# Fitting a minibinder to a DUF4332 protein

How can one small protein cover exposed leucines, satisfy backbone polar groups and accommodate positive charges nearby? This site on a DUF4332 domain-containing protein from Synechococcus elongatus presents all three problems to a helical binder of 92 residues. All structures and binding outcomes here are computed, not measured.

Target sequence: MPAQGWPLTQLPGLSNGDRQQLAAHGIHFSLDLLKLRSEAAQLDLAQQLRQPVQRVRKWQALAQLSHLPSVNHRWCGVLLHTGISSPQMLALQSPPQLHQRLHRLQRSLLGDRSPAPTLGQVDRWIREAQQFLQRR

Starting binder: PTPEEMLNYVKTPEDLFYVFEDQVGLVDSIAMTAPDPKKMKRLQNVASKMEGDFEEVMRQYNEGEVTLNEAVEKSRKVYRKRAKRVREVYEE

Modelled complex:
Amino acid sequence: MPAQGWPLTQLPGLSNGDRQQLAAHGIHFSLDLLKLRSEAAQLDLAQQLRQPVQRVRKWQALAQLSHLPSVNHRWCGVLLHTGISSPQMLALQSPPQLHQRLHRLQRSLLGDRSPAPTLGQVDRWIREAQQFLQRR
Amino acid sequence: PTPEEMLNYVKTPEDLFYVFEDQVGLVDSIAMTAPDPKKMKRLQNVASKMEGDFEEVMRQYNEGEVTLNEAVEKSRKVYRKRAKRVREVYEE
């Protein structure tokens, strides 16, 4: 992962219009989203973009999850769709239960024996989230 | 609820817009998990076409060509078509 984080073109769940609006406000990389550390900064951006603040928070959640090395830009989107919106939430998950929720999510669209991550990979995400919180 | 079931709860055009974003975002997120770059790109293309289909439904609603209920039914057909395409790409 580059020092700036992921370019917004590599994060899922943003439209081209979203990326263009963010770029017009100097936000090009996942790290730029994470620099919005206060609720006031989040609300200010949401107002400037004419977007609900929940959308700004969604993009920040994707960015934050993507900065966990084993999650990266590949898994942050499906984690969000299972209801996990932060490393703090991820750190509290049960590996078997999260693994099952991921398989259910993928089956809901794919209807098959998904090549979803192994239980070992899910456990690795959770451990990395716990380590991330310990560095604070 | 499932992505298709979310359409059953649409009461306003704003509800419909948020259902579109969720469905496109889910396909885009699943595309990122694909094991090879060719399959990922094909799934991203499905997400892009799905977004275009929904934009057309909203244009028709906004210009008075369809009612909200008709827009919901068109959206159901879009979702079914694109979900089928996602499964086909993933299985190839």

Each trial mutates the template, meaning the best binder so far, and mutations carry forward only if predicted binding improves.

## 1. T33F and E51N

Binder T33 lies against target W75 and V78, its backbone hydrogen-bonded to R74, while binder E51 grazes target S15. How does predicted affinity change with T33F and E51N?

It falls sharply. F33 reaches target Q106 and P115 but loses the hydrogen bond, and N51 makes no lasting contact. The bulky ring may displace the backbone, though neither mutation is tested alone.

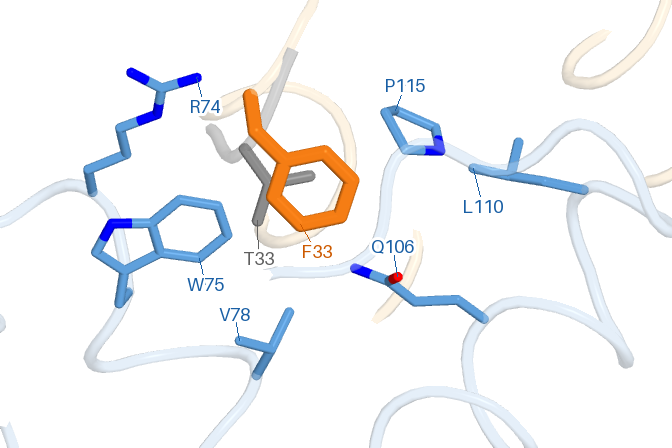
T33F near target R74, W75 and V78, with the old side chain gray, the new one orange and target residues blue. These views use one predicted model apiece and draw its polar contacts as dashes; the text follows the consensus of the predictions, so the two can differ.

## 2. Y18T and D22A

Binder Y18 and D22 only brush target P52 and H81, respectively. Might Y18T with D22A bind more poorly?

No; predicted binding is similar. T18 loses touch and A22 still brushes H81, suggesting that neither original side chain contributes much here.

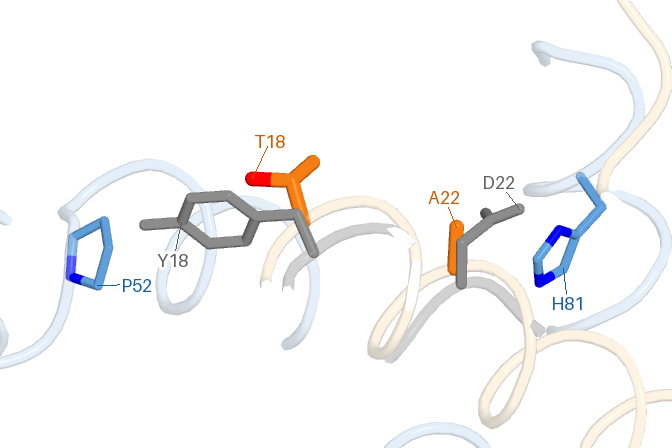
Y18T and D22A with target P52 and H81.

## 3. D28F and A83L

Binder D28 rests on target P12 and hydrogen-bonds to the G13 backbone; binder A83 skims target L109. How does D28F with A83L compare with the template?

It falls short in predicted affinity. F28 meets target L11 and P12, and L83 meets L109, which binder V86 releases. The added nonpolar contact probably cannot repay the lost G13 bond, but either mutation could be responsible.

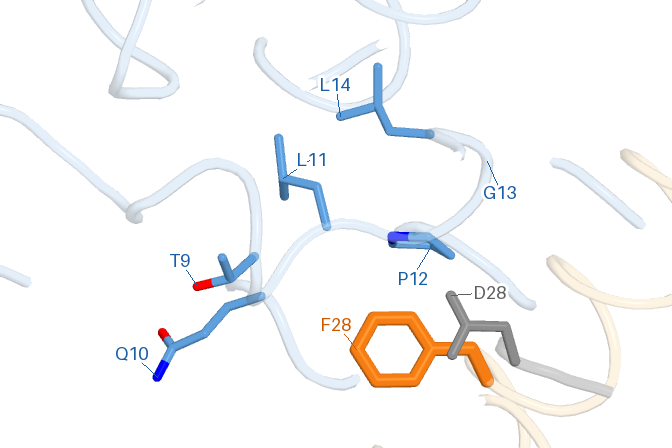
D28F beside target L11, P12 and G13.

## 4. M32H and R85K

Binder M32 touches target Q10, P12, H73 and R74, whereas binder R85 has no stable partner on the target. What do M32H and R85K do to predicted affinity?

It holds steady. H32 contacts target L11 and P12 and hydrogen-bonds to the Q10 backbone, perhaps offsetting the lost methionine packing. K85 remains uninvolved.

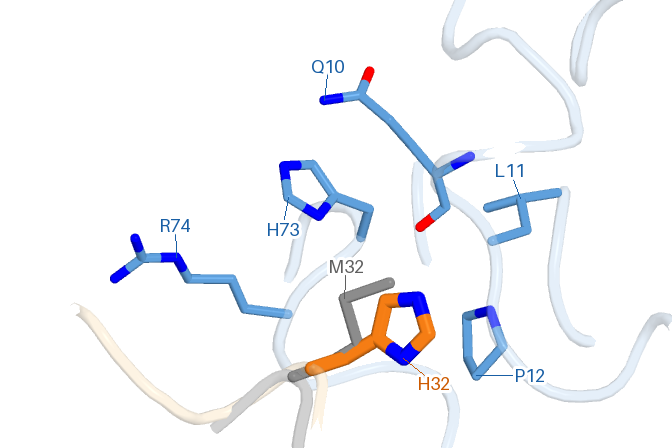
M32H among target Q10, P12, H73 and R74.

## 5. I30R and E51R

Binder I30 nestles against target Q106, L109 and L110, and binder E51 grazes target S15. Might I30R with E51R weaken binding?

Yes, much poorer binding is expected. R30 loses L109, while R51 leans on S15 near the like charge of target R55. Putting a charge among leucines is plausibly costly, although this pair cannot separate the two effects.

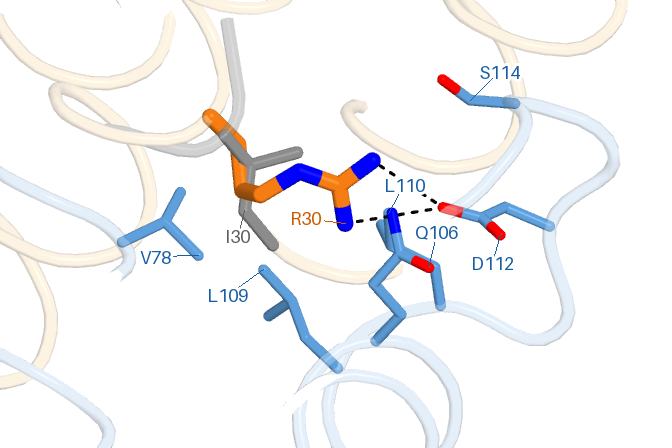
I30R near target Q106, L109 and L110.

## 6. L26Q

Binder L26 sits against target H81, L105 and L109. How does L26Q measure up to the template?

Its predicted affinity is lower. Q26 touches H81 and hydrogen-bonds to it through the backbone, but leaves both leucines. A polar amide probably suits this greasy patch less well than a hydrocarbon side chain.

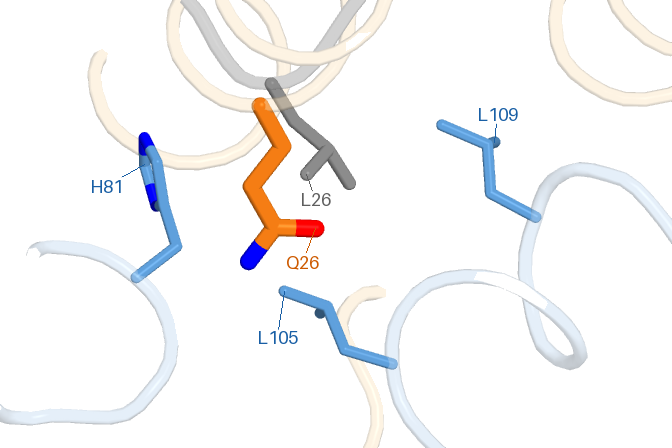
L26Q with target H81, L105 and L109.

## 7. L26S

How does predicted affinity respond when L26S removes the same leucine from target H81, L105 and L109?

It drops steeply. S26 keeps only H81, and binder V86 also loses target L109. Serine is small as well as polar, so it likely leaves even more nonpolar surface uncovered than glutamine does.

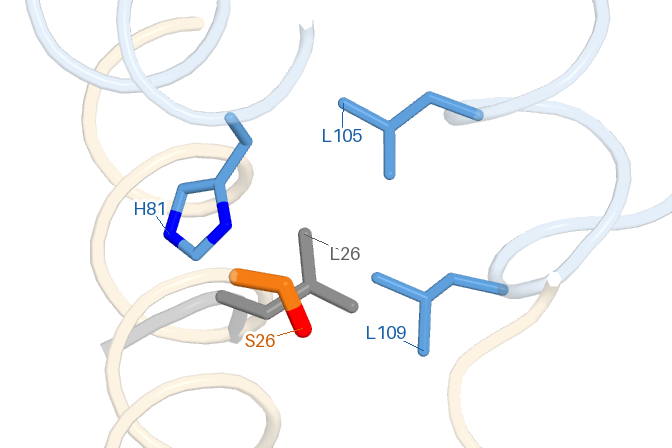
L26S with target H81, L105 and L109.

## 8. I30L and Y90E

Binder I30 contacts target Q106, L109 and L110, while binder Y90 covers target L110 and P115. Might I30L with Y90E bind less well?

No; similar binding is expected. L30 retains the isoleucine's partners and adds target V78, while E90 keeps only L110. The ring's contact with P115 seems dispensable, unless the leucine compensates.

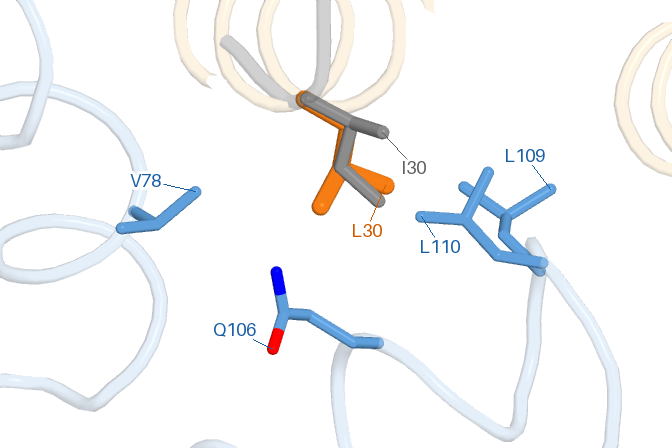
I30L among target V78, Q106, L109 and L110.

## 9. I30L

Where does I30L alone, replacing the isoleucine against target Q106, L109 and L110, stand relative to the template?

It matches closely in predicted affinity. L30 again adds target V78 without evident benefit. Either aliphatic shape appears to serve, which suggests that Y90E is also roughly neutral.

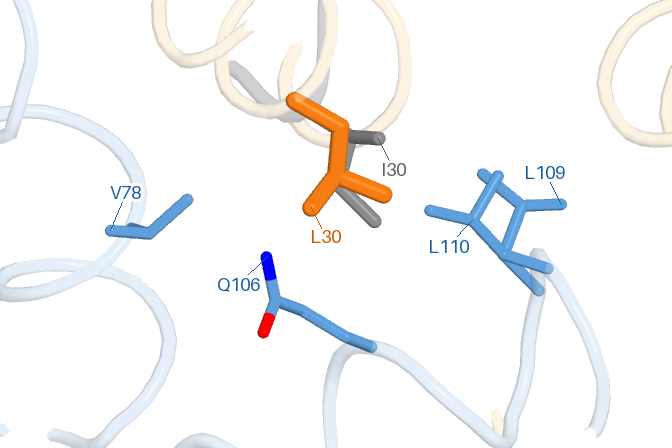
I30L beside target V78, Q106, L109 and L110.

## 10. E21W and L26I

Binder E21 forms a salt bridge with target R55, and binder L26 touches target H81, L105 and L109. What happens to predicted affinity with E21W and L26I?

It stays level. W21 trades the salt bridge for packing against target S15 and R55, while I26 keeps only H81. Since Q26 and S26 lose the same leucines, nonpolar character may matter more than exact contacts, or the tryptophan may offset a loss.

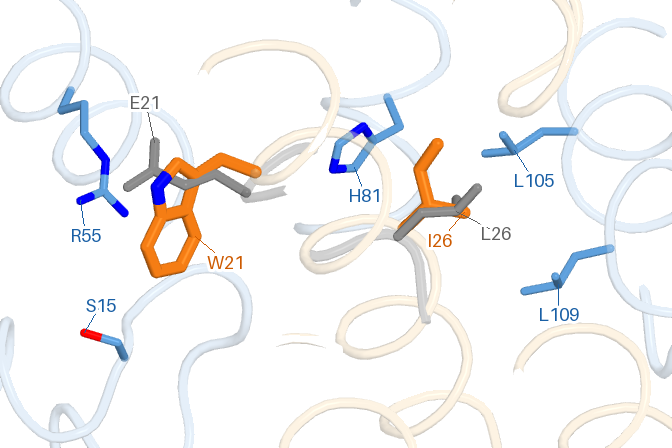
E21W and L26I with target S15, R55, H81, L105 and L109.

## 11. E21V and E51F

Binder E21 pairs with target R55, and binder E51 lightly touches target S15. Might E21V with E51F bind more poorly?

Yes, weaker binding is predicted. V21 still touches R55 and F51 settles on S15, but the salt bridge is gone. Valine may be too small to compensate as tryptophan might, though F51 could share the blame.

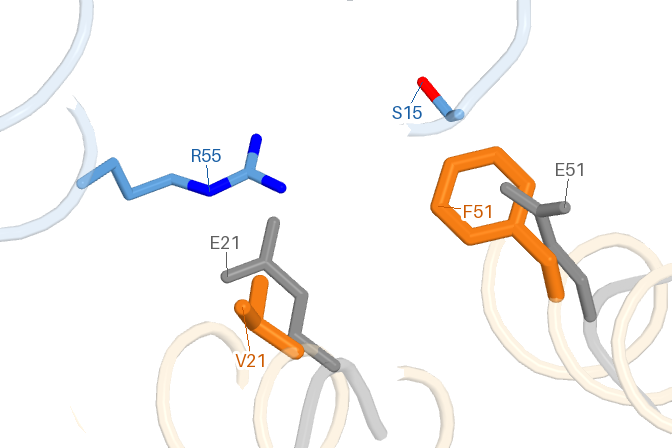
E21V and E51F near target S15 and R55.

## 12. A83S

Binder A83 scarcely reaches target L109. How does A83S compare with the template?

The two are about equal in predicted affinity. S83 makes the same marginal contact, so a small polar group seems acceptable at this edge of the patch.

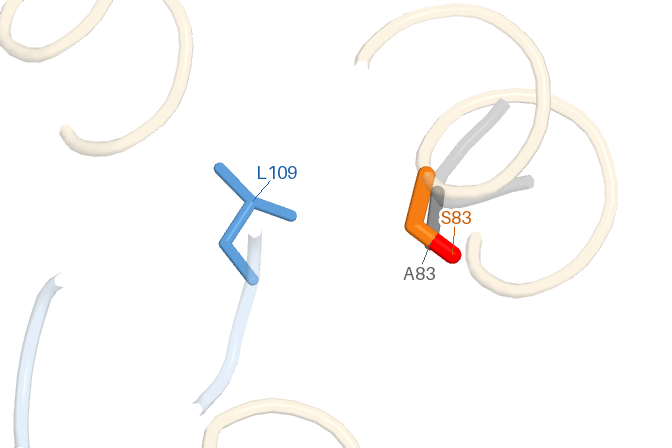
A83S beside target L109.

## 13. I30L and A83I

Binder I30 meets target Q106, L109 and L110, with binder A83 at the fringe of L109. How do I30L and A83I affect predicted affinity?

It is essentially unchanged. L30 holds both leucines, I83 still only skims L109, and binder V86 loses it. Extra bulk at 83 appears tolerable, pointing toward D28F as the likelier liability in trial 3.

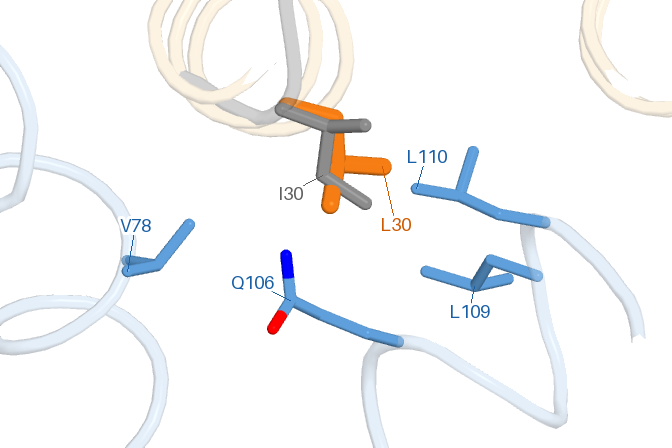
I30L with target V78, Q106, L109 and L110.

## 14. E51R

Binder E51 makes only glancing contact with target S15. Might E51R alone weaken binding?

No; it is predicted to bind better, and it becomes the template. R51 lies against S15, while binder E21 stops packing against target R55 but keeps its salt bridge. Arginine's long, polar side chain may suit this loop, though F51 also reaches S15, so contact alone is an incomplete explanation. The result implicates I30R in trial 5.

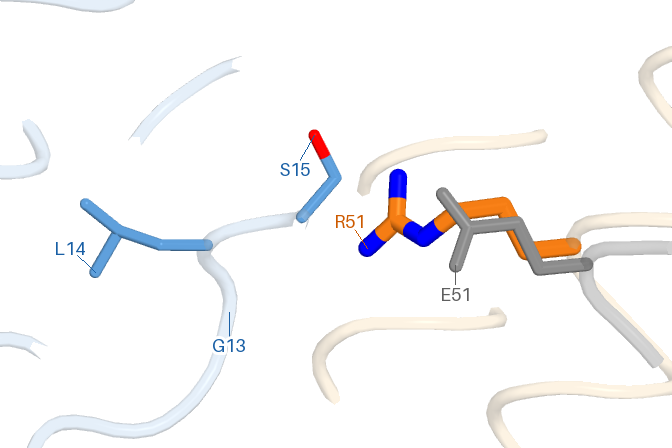
E51R near target G13, L14 and S15.

## 15. S29V

Binder S29 tucks against target G77 and V78. How does S29V fare against the new template?

It falls far short in predicted affinity. V29 adds contacts with target P12 and H81, but binder D22 and L26 lose their backbone hydrogen bonds to H81, and binder T33 leaves V78. The branched side chain probably wedges apart a close fit.

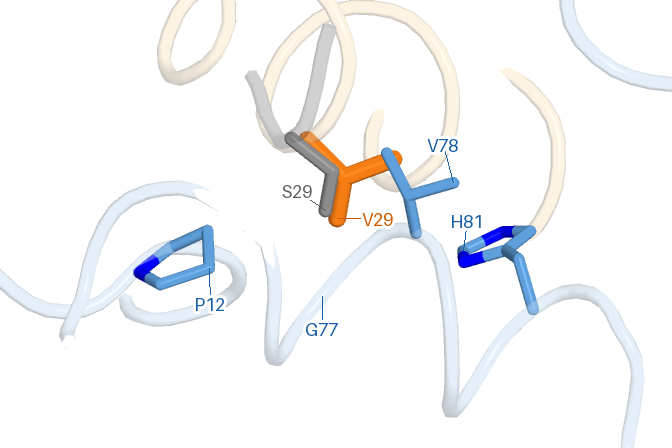
S29V among target P12, G77, V78 and H81.

## 16. A34D

Binder A34 sits in a loop without persistent target contact. What change in predicted affinity follows A34D?

It holds steady. D34 likewise finds no partner, presumably leaving its charge in water. Elsewhere, binder E91 gains contact with target R113, to no apparent advantage.

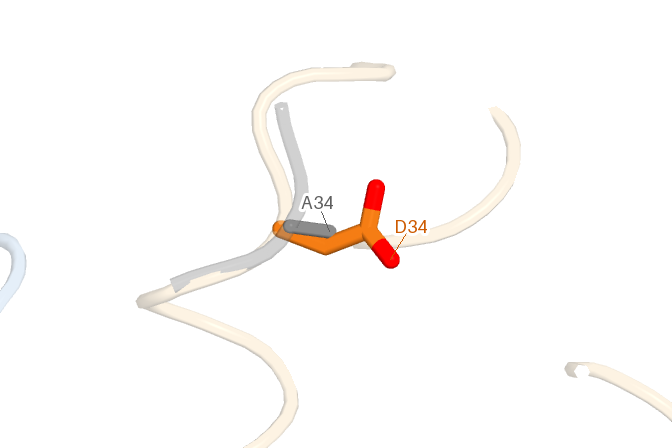
A34D, with no target residue close enough to draw.

## 17. D28M and V86Y

Binder D28 touches target P12 and hydrogen-bonds to the G13 backbone, while binder V86 rests on target L109. Might D28M with V86Y bind less well?

Yes, poorer binding is expected. M28 keeps P12 but loses the bond; Y86 spans target L109 and L110, and binder L26 loses L109. Both replacements of D28 sacrifice the same bond, suggesting that it matters, although neither is tested alone.

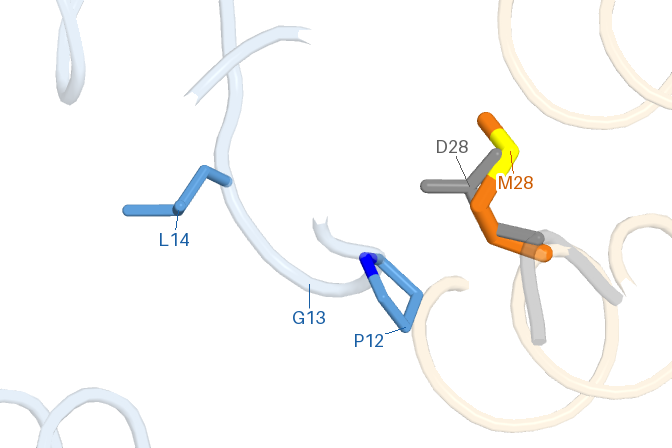
D28M beside target P12, G13 and L14.

## 18. E21D and D22F

In the template, binder E21 forms a salt bridge with target R55, and binder D22 hydrogen-bonds to target H81 through both side chain and backbone. How does E21D with D22F compare?

It outperforms the template in predicted affinity, and both mutations are kept. D21 forms salt bridges with target R55 and K58, and its backbone hydrogen-bonds to K58. F22 retains the backbone bond to H81 and packs against that residue. The added charge pairing, the aromatic contact or both could explain the gain.

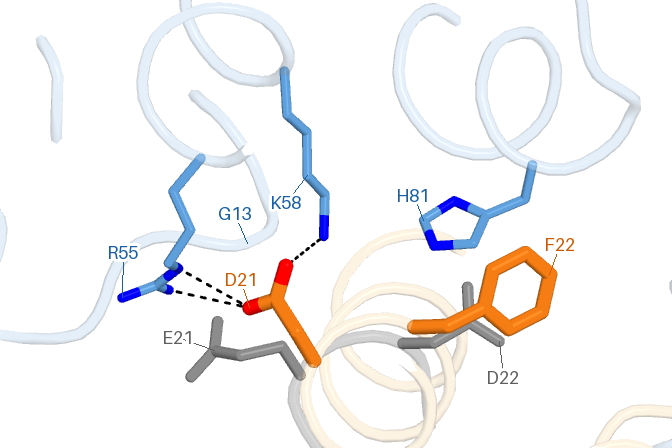
E21D and D22F with target R55, K58 and H81.

## What does this target want from a binder?

The best design carries E21D, D22F and E51R, and is predicted to bind far better than the start.

Final binder: PTPEEMLNYVKTPEDLFYVFDFQVGLVDSIAMTAPDPKKMKRLQNVASKMRGDFEEVMRQYNEGEVTLNEAVEKSRKVYRKRAKRVREVYEE

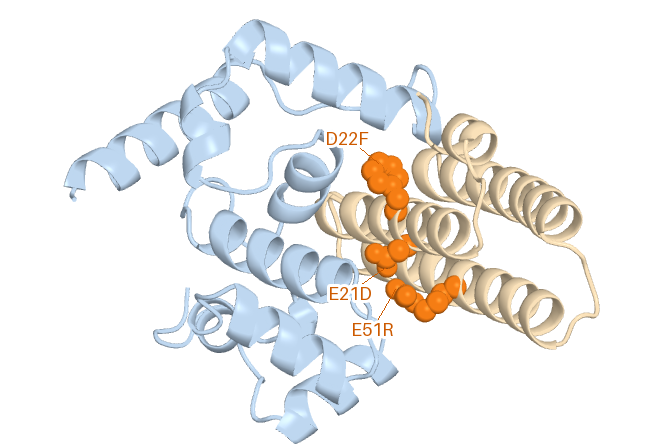
The final complex, with the target pale blue, the binder pale orange and side chains that differ from the start as orange spheres.

The binder's second helix carries most of the interface. There the predictions favor aliphatic side chains at 26 and 30, facing the patch formed by target L105, L109 and L110, and a small residue at 29 against target G77 and V78. Less certainly, they favor D28 and T33, which hydrogen-bond to target G13 and R74. Binder Y79, V86, R87 and Y90 add cover over the leucines from the fourth helix.

Around this core, the predictions favor arginine at 51 beside target S15, and aspartate at 21 together with phenylalanine at 22, facing target R55, K58 and H81. They disfavor polar residues at 26, valine at 29 and, judging from paired mutations, arginine at 30, nonpolar residues at 28 and a large ring at 33. Extra contacts tend not to help predicted binding when they cost hydrogen bonds involving the backbone.